Changing an antibody against an AlpA family phage regulatory protein

A tryptophan sits in a helix on the target, with arginines and a lysine nearby and hydrophobic side chains around them. The target is an AlpA family phage regulatory protein from Balneolaceae, possibly just one domain of it, and the binder is an antibody Fv. None of these antibodies has been made or assayed, so every structure and effect on binding is a prediction.

Target: MSNLNIIRIQDLADRLSVSRQTIWRLSKTDPNFPPKVRLTGQCVGFREQQVESWLESKTEAETEEVAA

Starting antibody: VH: EVQLVESGGGLVQPGGSLRLSCAASGFTIGDYIMHWVRQAPGKGLEWIGEIDSGESKTNVHEKFKDRFTISVDKAKNSAYLQMNSLRAEDTAVYYCTRGPGPDLDDTYSMVWGQGTLVTVSS VL: DIQLTQSPSSLSASVGDRVTITCRASESIIEIGVNALQWYQQKPGKAPKLLIYAASSLESGVPSRFSGSGSGTDFTLTISSLQPEDFATYYCQQDKSTSTFGQGTKLEIK

Numbering runs sequentially along each chain. Antibody residues are marked heavy or light, and unmarked residues belong to the target. Each mutant is compared with the reference, the best design up to that point.

1. What does heavy Tyr108Leu do in CDR-H3? The mutant comes out level with the reference in the prediction. The tyrosine only grazes Gln21 and Trp24, whereas leucine rests against Trp24. That closer fit brings no clear gain, and the tyrosine stays.

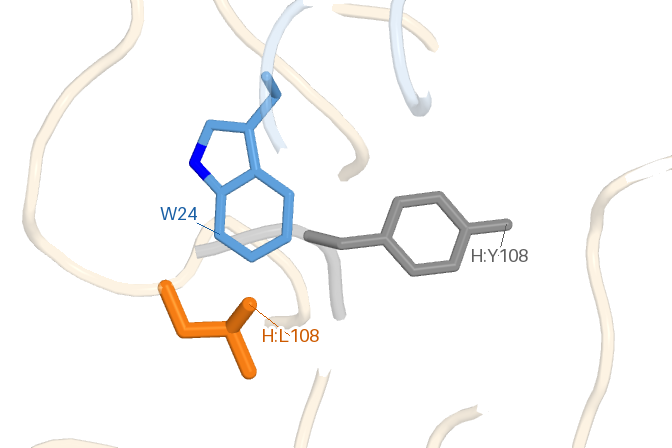
Heavy Tyr108Leu beside Trp24, with the old binder laid onto the new pose, the old side chain gray, the new one orange and the target blue. Each close-up shows one of several predicted models, with close polar atoms joined by dashes; the text counts only contacts that most of the models share.

2. How does heavy Leu104Asn fare in the same loop? It comes out behind in the prediction. Leucine nestles among Ile9, Ile23, Trp24 and Phe46, and its backbone hydrogen-bonds to Lys28. Asparagine keeps none of this and merely brushes Lys36 and Arg38, while heavy Asp105 loses its salt bridge to Lys36. A polar amide is probably a poor match for that hydrophobic cluster.

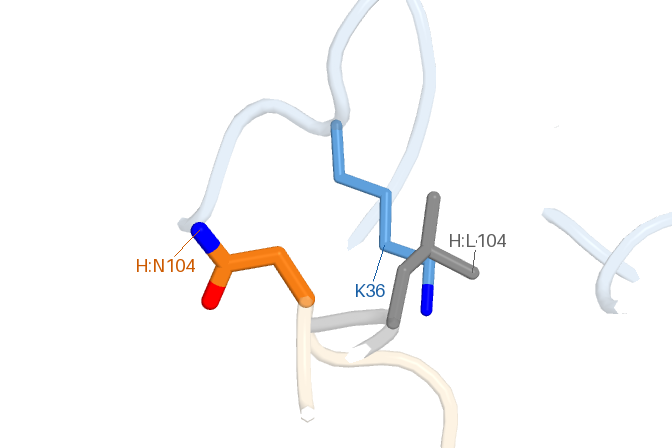
Heavy Leu104Asn near Lys36, with the old binder laid onto the new pose.

3. What follows from heavy Pro102Trp in CDR-H3 together with light Ile32Leu in CDR-L1? The prediction is about the same. The tryptophan, like the proline, only skims the target despite its size. The leucine keeps the isoleucine's contacts with Leu16, Val18 and Leu26 but no longer reaches Trp54. Neither mutation is kept.

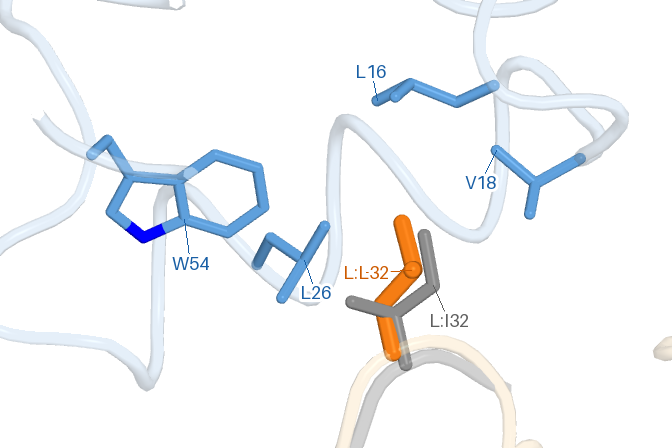
Light Ile32Leu with Leu16, Val18, Leu26 and Trp54.

4. What about light Ile32Trp with light Asn35Tyr, both in CDR-L1? This pair comes out ahead in the prediction and becomes the reference. Tryptophan gives up Val18, keeps Leu16, Leu26 and Trp54, and adds Leu55, Lys58 and a hydrogen bond to the Leu16 backbone. An indole can both cover a broad hydrophobic patch and donate such a bond. The tyrosine, like the asparagine, hardly meets Arg25, so the tryptophan is the likelier cause, though it is not tried alone.

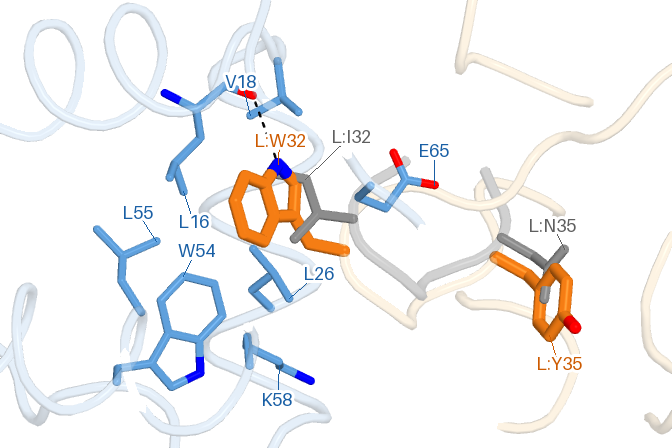
Light Ile32Trp and Asn35Tyr, with target residues including Leu16, Leu26, Trp54, Leu55 and Lys58.

5. Does heavy Asp52Asn in CDR-H2 make a difference? The predicted result hardly moves, and the reference stands. The aspartate's salt bridge with Arg20 gives way to a hydrogen bond from asparagine to Gln10. One polar contact may be making up for the other.

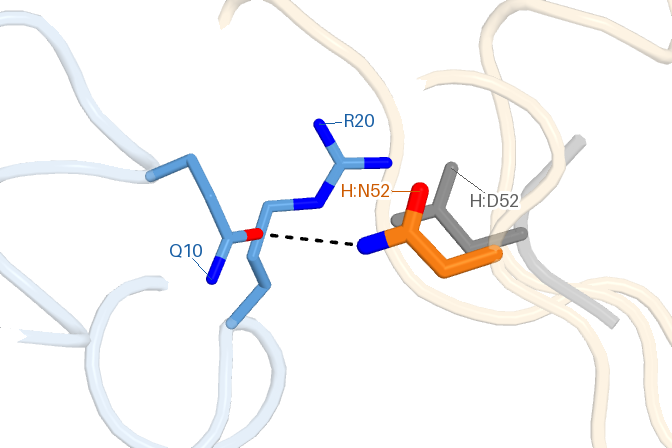
Heavy Asp52Asn with Gln10 and Arg20.

6. Where does heavy Pro102Thr leave the design? It is level in the prediction, so the proline remains. Proline leans on Gln42, while threonine makes only glancing contact with Ile9, Arg20, Gln42 and Val44. Together with the earlier tryptophan, this suggests a tolerant position.

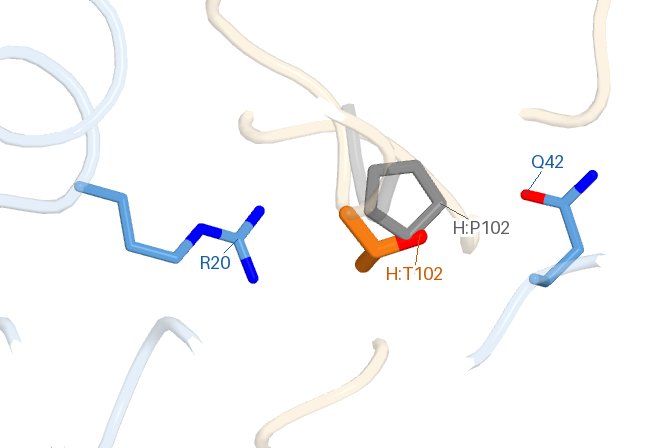
Heavy Pro102Thr with Arg20 and Gln42.

7. What happens with heavy Lys57Arg in CDR-H2 and light Asp95Glu in CDR-L3? The prediction puts this mutant ahead, and both mutations enter the reference. Where lysine scarcely reaches Gln10 and Asp14, arginine lies against the first and forms a salt bridge with the second. Glutamate keeps the aspartate's salt bridge to Arg25 but drops its contacts with Gln21, which now bonds to heavy His35. Nearby, heavy Asp103 trades a backbone hydrogen bond to Lys36 for a salt bridge, and heavy Leu104 gains Ser27. The added charge pairs may explain the gain, but the two mutations cannot be credited separately.

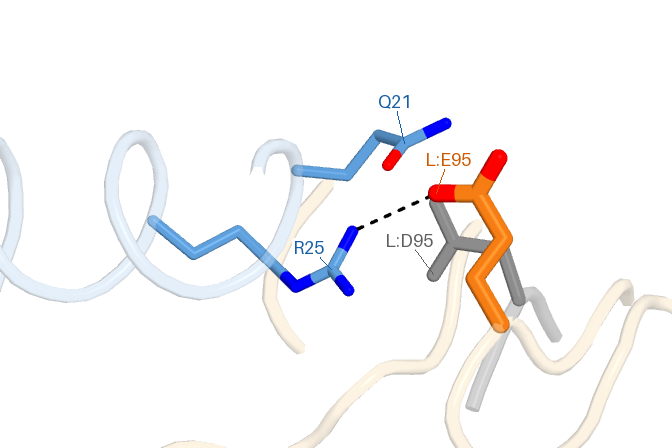
Light Asp95Glu with Gln21 and Arg25.

8. How do heavy Asp52Glu and heavy Thr107Trp, the latter in CDR-H3, do together? They come out far behind in the prediction. Locally little looks amiss: glutamate retains the Arg20 salt bridge, and tryptophan presses on Trp24, which threonine only grazed. However, heavy Asp106 and heavy Tyr108 lose their hold on Trp24, and heavy Leu104 loses Ser27. The larger side chains may displace the loop, though either could be responsible.

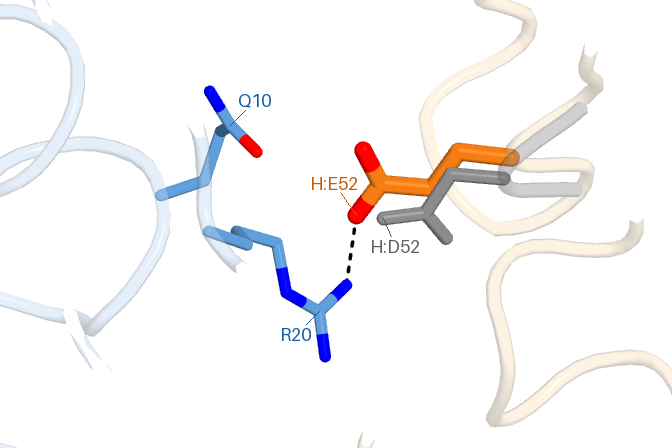
Heavy Asp52Glu with Gln10 and Arg20.

9. What comes of heavy Asp31Ser in CDR-H1 with heavy Asp103Arg in CDR-H3? The mutant draws level in the prediction and is not adopted. Heavy position 31 stays at the fringe of Arg20. The arginine forfeits salt bridges with Lys36 and Arg38 and brings like charge near Arg38, while heavy Leu104 and heavy Asp105 lose polar contacts too. Its packing against Gln42 and Val44, a backbone hydrogen bond to Lys36 and new contacts by its neighbours may offset those costs.

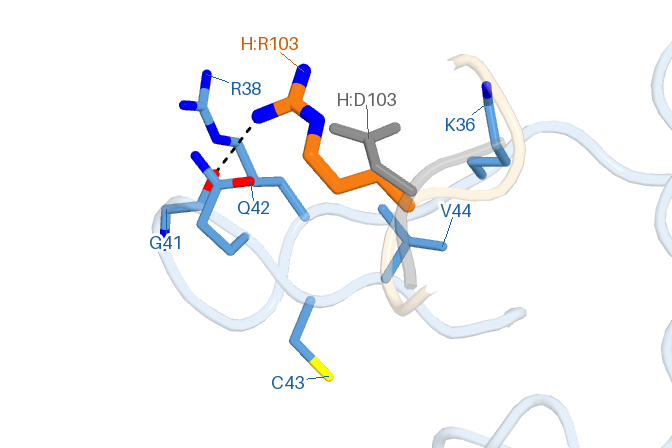
Heavy Asp103Arg with target residues including Lys36, Arg38, Gln42 and Val44.

10. What is the effect of light Ala36Ser in CDR-L1 with light Ala54Phe in CDR-L2? The pair falls far behind in the prediction. Both alanines lie by Arg25, light Ala54 snugly and light Ala36 loosely. The mutant has no reliably modelled position on the target, so its contacts cannot be read. Crowding by the phenyl ring is plausible but only a guess.

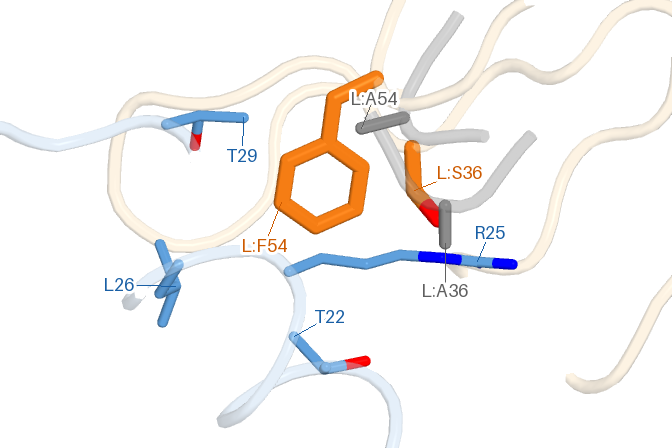
Light Ala54Phe and Ala36Ser with Thr22, Arg25, Leu26 and Thr29.

11. And heavy Asp103Tyr with light Glu95Trp? The prediction places them far behind. Tyrosine lies against Arg38 and Val44, and tryptophan against Gln21 with a backbone hydrogen bond to Arg25, but the salt bridges to Lys36, Arg38 and Arg25 are gone. So are backbone hydrogen bonds from heavy Gly101 to Arg20 and heavy Leu104 to Lys28. Since heavy position 103 tolerated arginine, the change at light 95 may matter more, although this pair cannot settle it.

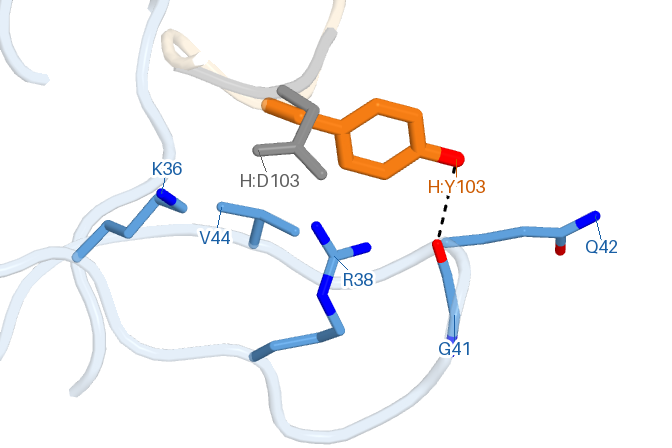
Heavy Asp103Tyr with target residues including Lys36, Arg38 and Val44.

12. What does heavy Asp105Pro do to CDR-H3? In the prediction it comes out behind. A salt bridge with Lys36 is replaced by a backbone hydrogen bond to Trp24. The adjacent aspartates gain backbone bonds, but heavy Gly101 and heavy Leu104 lose theirs. That salt bridge also vanished in the ninth mutant without a net cost, so proline's constraint on the loop may be the larger problem.

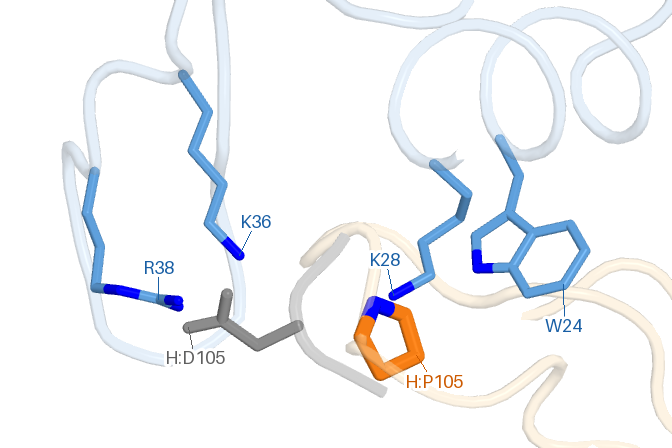
Heavy Asp105Pro with Trp24, Lys28, Lys36 and Arg38.

13. How does heavy Tyr108Ile compare? It comes out ahead in the prediction and is carried forward. Tyrosine now rests on Trp24 alone, while isoleucine meets both Gln21 and Trp24. Heavy Leu104 trades Ser27 for Ile23, and heavy Asp103 gains Val44 and swaps its Lys36 salt bridge for a backbone hydrogen bond. The branched shape may seat the loop better. Leucine gave no gain here, though on an earlier reference.

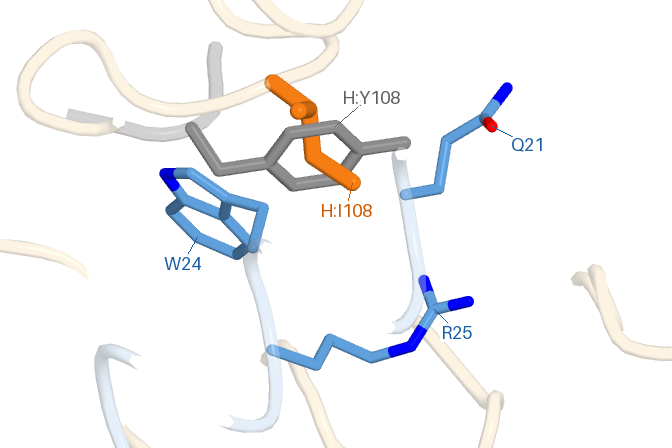
Heavy Tyr108Ile with Gln21, Trp24 and Arg25.

14. What results from heavy Glu55Tyr in CDR-H2 with heavy Leu104Pro? This mutant ends up far behind in the prediction. Tyrosine sits against Gln10 just as glutamate does. Proline keeps Phe46 and picks up Ser27 and Lys36, but abandons Ile9, Ile23, Trp24 and the backbone bond to Lys28. Heavy Glu50 and light Trp32 also lose hydrogen bonds. Given the asparagine result, emptying the hydrophobic cluster is the likelier cause.

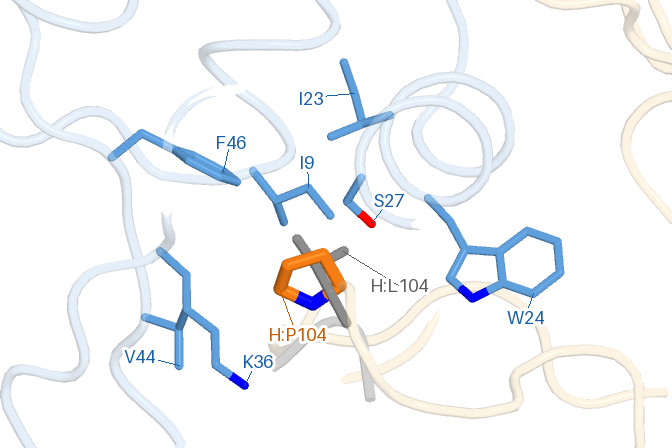
Heavy Leu104Pro with target residues including Ile9, Ile23, Trp24 and Phe46.

15. What about heavy Ile108Val alongside light Ser56Asp in CDR-L2? They come out behind in the prediction. Valine, one carbon shorter, holds neither Gln21 nor Trp24, and light position 56 has no lasting contact before or after. Heavy Ser109 and heavy Asp106 gain contacts, but heavy Glu50 and heavy Gly101 lose their bonds to Gln21 and Arg20. Valine may be too short, although the aspartate could contribute.

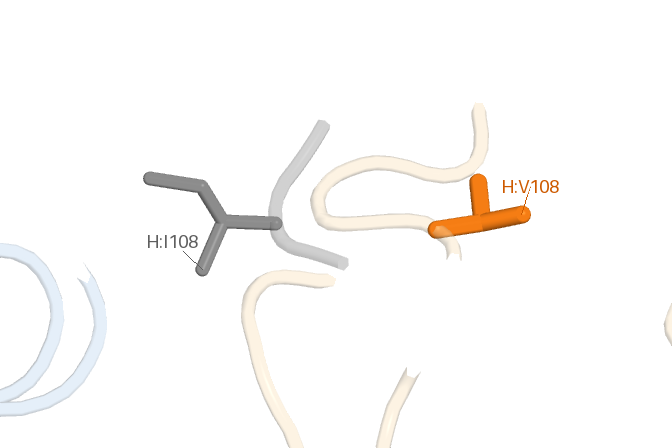
Heavy Ile108Val, with the old binder laid onto the new pose and no target residue near enough to draw.

16. Does heavy Thr107Pro change anything? The prediction stays about even, and threonine is retained. Threonine rests on Trp24 and proline only brushes it, so this contact seems to count for little.

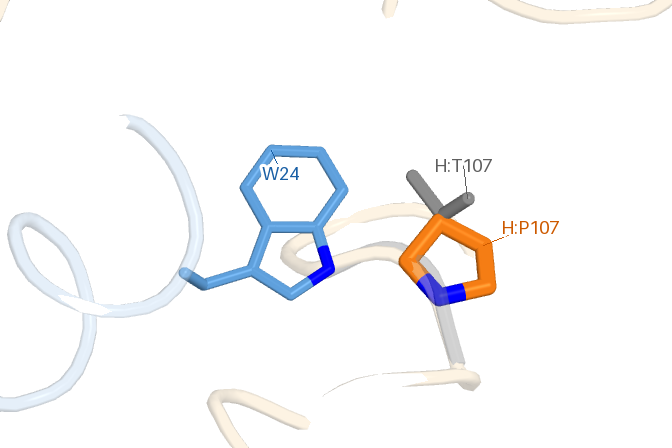
Heavy Thr107Pro beside Trp24.

17. What if heavy Thr107Pro is combined with heavy Asp31Ser? Again the predicted result is level, leaving the reference unchanged. This time proline lies against Trp24 as threonine does. Serine, like aspartate, only skims Arg20 and Gln42, so the charge there appears unimportant.

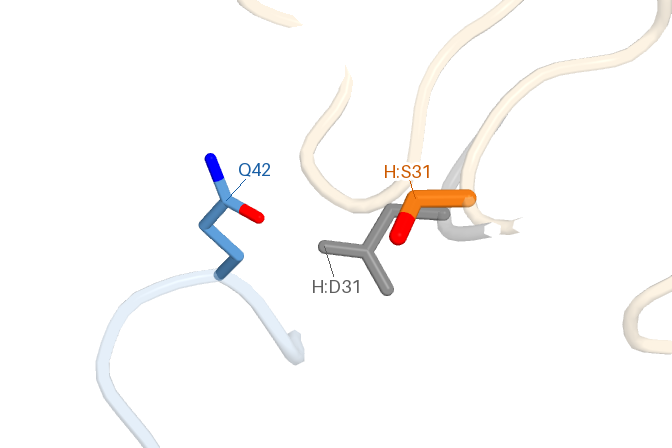
Heavy Asp31Ser near Gln42.

18. How does heavy Thr58Ile fare in CDR-H2? The prediction has it behind. Neither side chain makes lasting contact with the target. Heavy Ser109 gains Trp24 and heavy Gly101 loses its bond to Arg20, but the contacts do not explain how the mutation causes this.

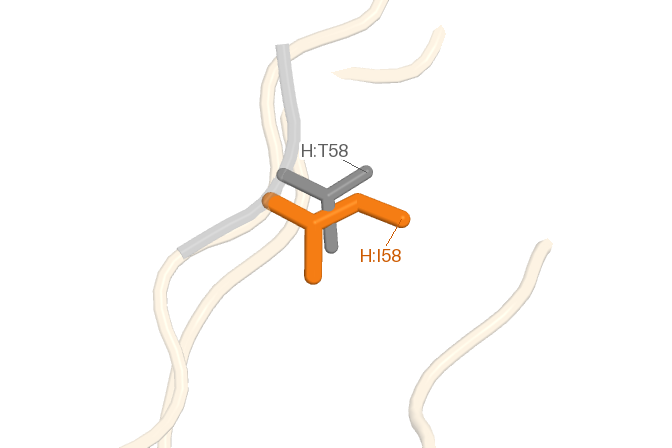
Heavy Thr58Ile, with no target residue near enough to draw.

The best design is the thirteenth mutant, carrying light Ile32Trp, Asn35Tyr and Asp95Glu with heavy Lys57Arg and Tyr108Ile. It comes out far ahead of the start in the prediction, and its interface is modelled with moderate confidence.

Final antibody: VH: EVQLVESGGGLVQPGGSLRLSCAASGFTIGDYIMHWVRQAPGKGLEWIGEIDSGESRTNVHEKFKDRFTISVDKAKNSAYLQMNSLRAEDTAVYYCTRGPGPDLDDTISMVWGQGTLVTVSS VL: DIQLTQSPSSLSASVGDRVTITCRASESIIEWGVYALQWYQQKPGKAPKLLIYAASSLESGVPSRFSGSGSGTDFTLTISSLQPEDFATYYCQQEKSTSTFGQGTKLEIK

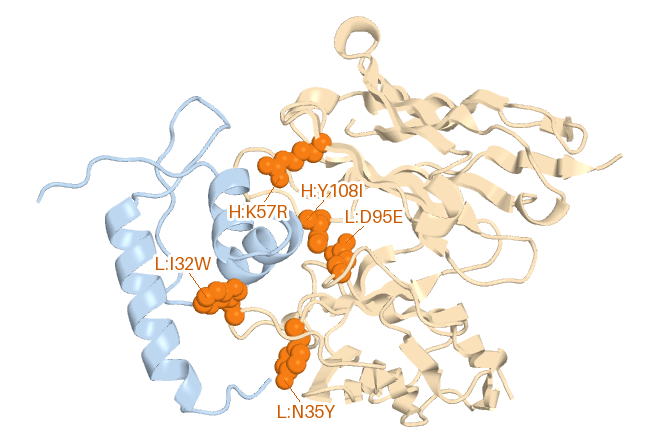
The final complex, with the target pale blue, the antibody pale orange and the side chains that differ from the start as orange spheres.

So what does this target want from a binder? The predictions favor covering two hydrophobic patches. One takes leucine at heavy 104, among Ile9, Ile23, Trp24 and Phe46, with isoleucine at heavy 108 against Gln21 and Trp24. The other takes tryptophan at light 32, across Leu16, Leu26, Trp54 and Leu55. Around them, the favored design sets arginine at heavy 57 against Asp14 and glutamate at light 95 against Arg25, though these and the tryptophan were gained only in pairs of mutations. Acids at heavy 52 and 103 suit the basic surface but appear replaceable, and heavy 31 and 102 are tolerant.

The predictions disfavor asparagine at heavy 104, proline at heavy 105 and isoleucine at heavy 58. On the evidence of paired mutations, they also warn against proline at heavy 104, valine at heavy 108, and large aromatic rings at heavy 107, light 54 or light 95. They favor preserving the backbone hydrogen bond from heavy Gly101 to Arg20, since every mutant seen to lose it comes out behind.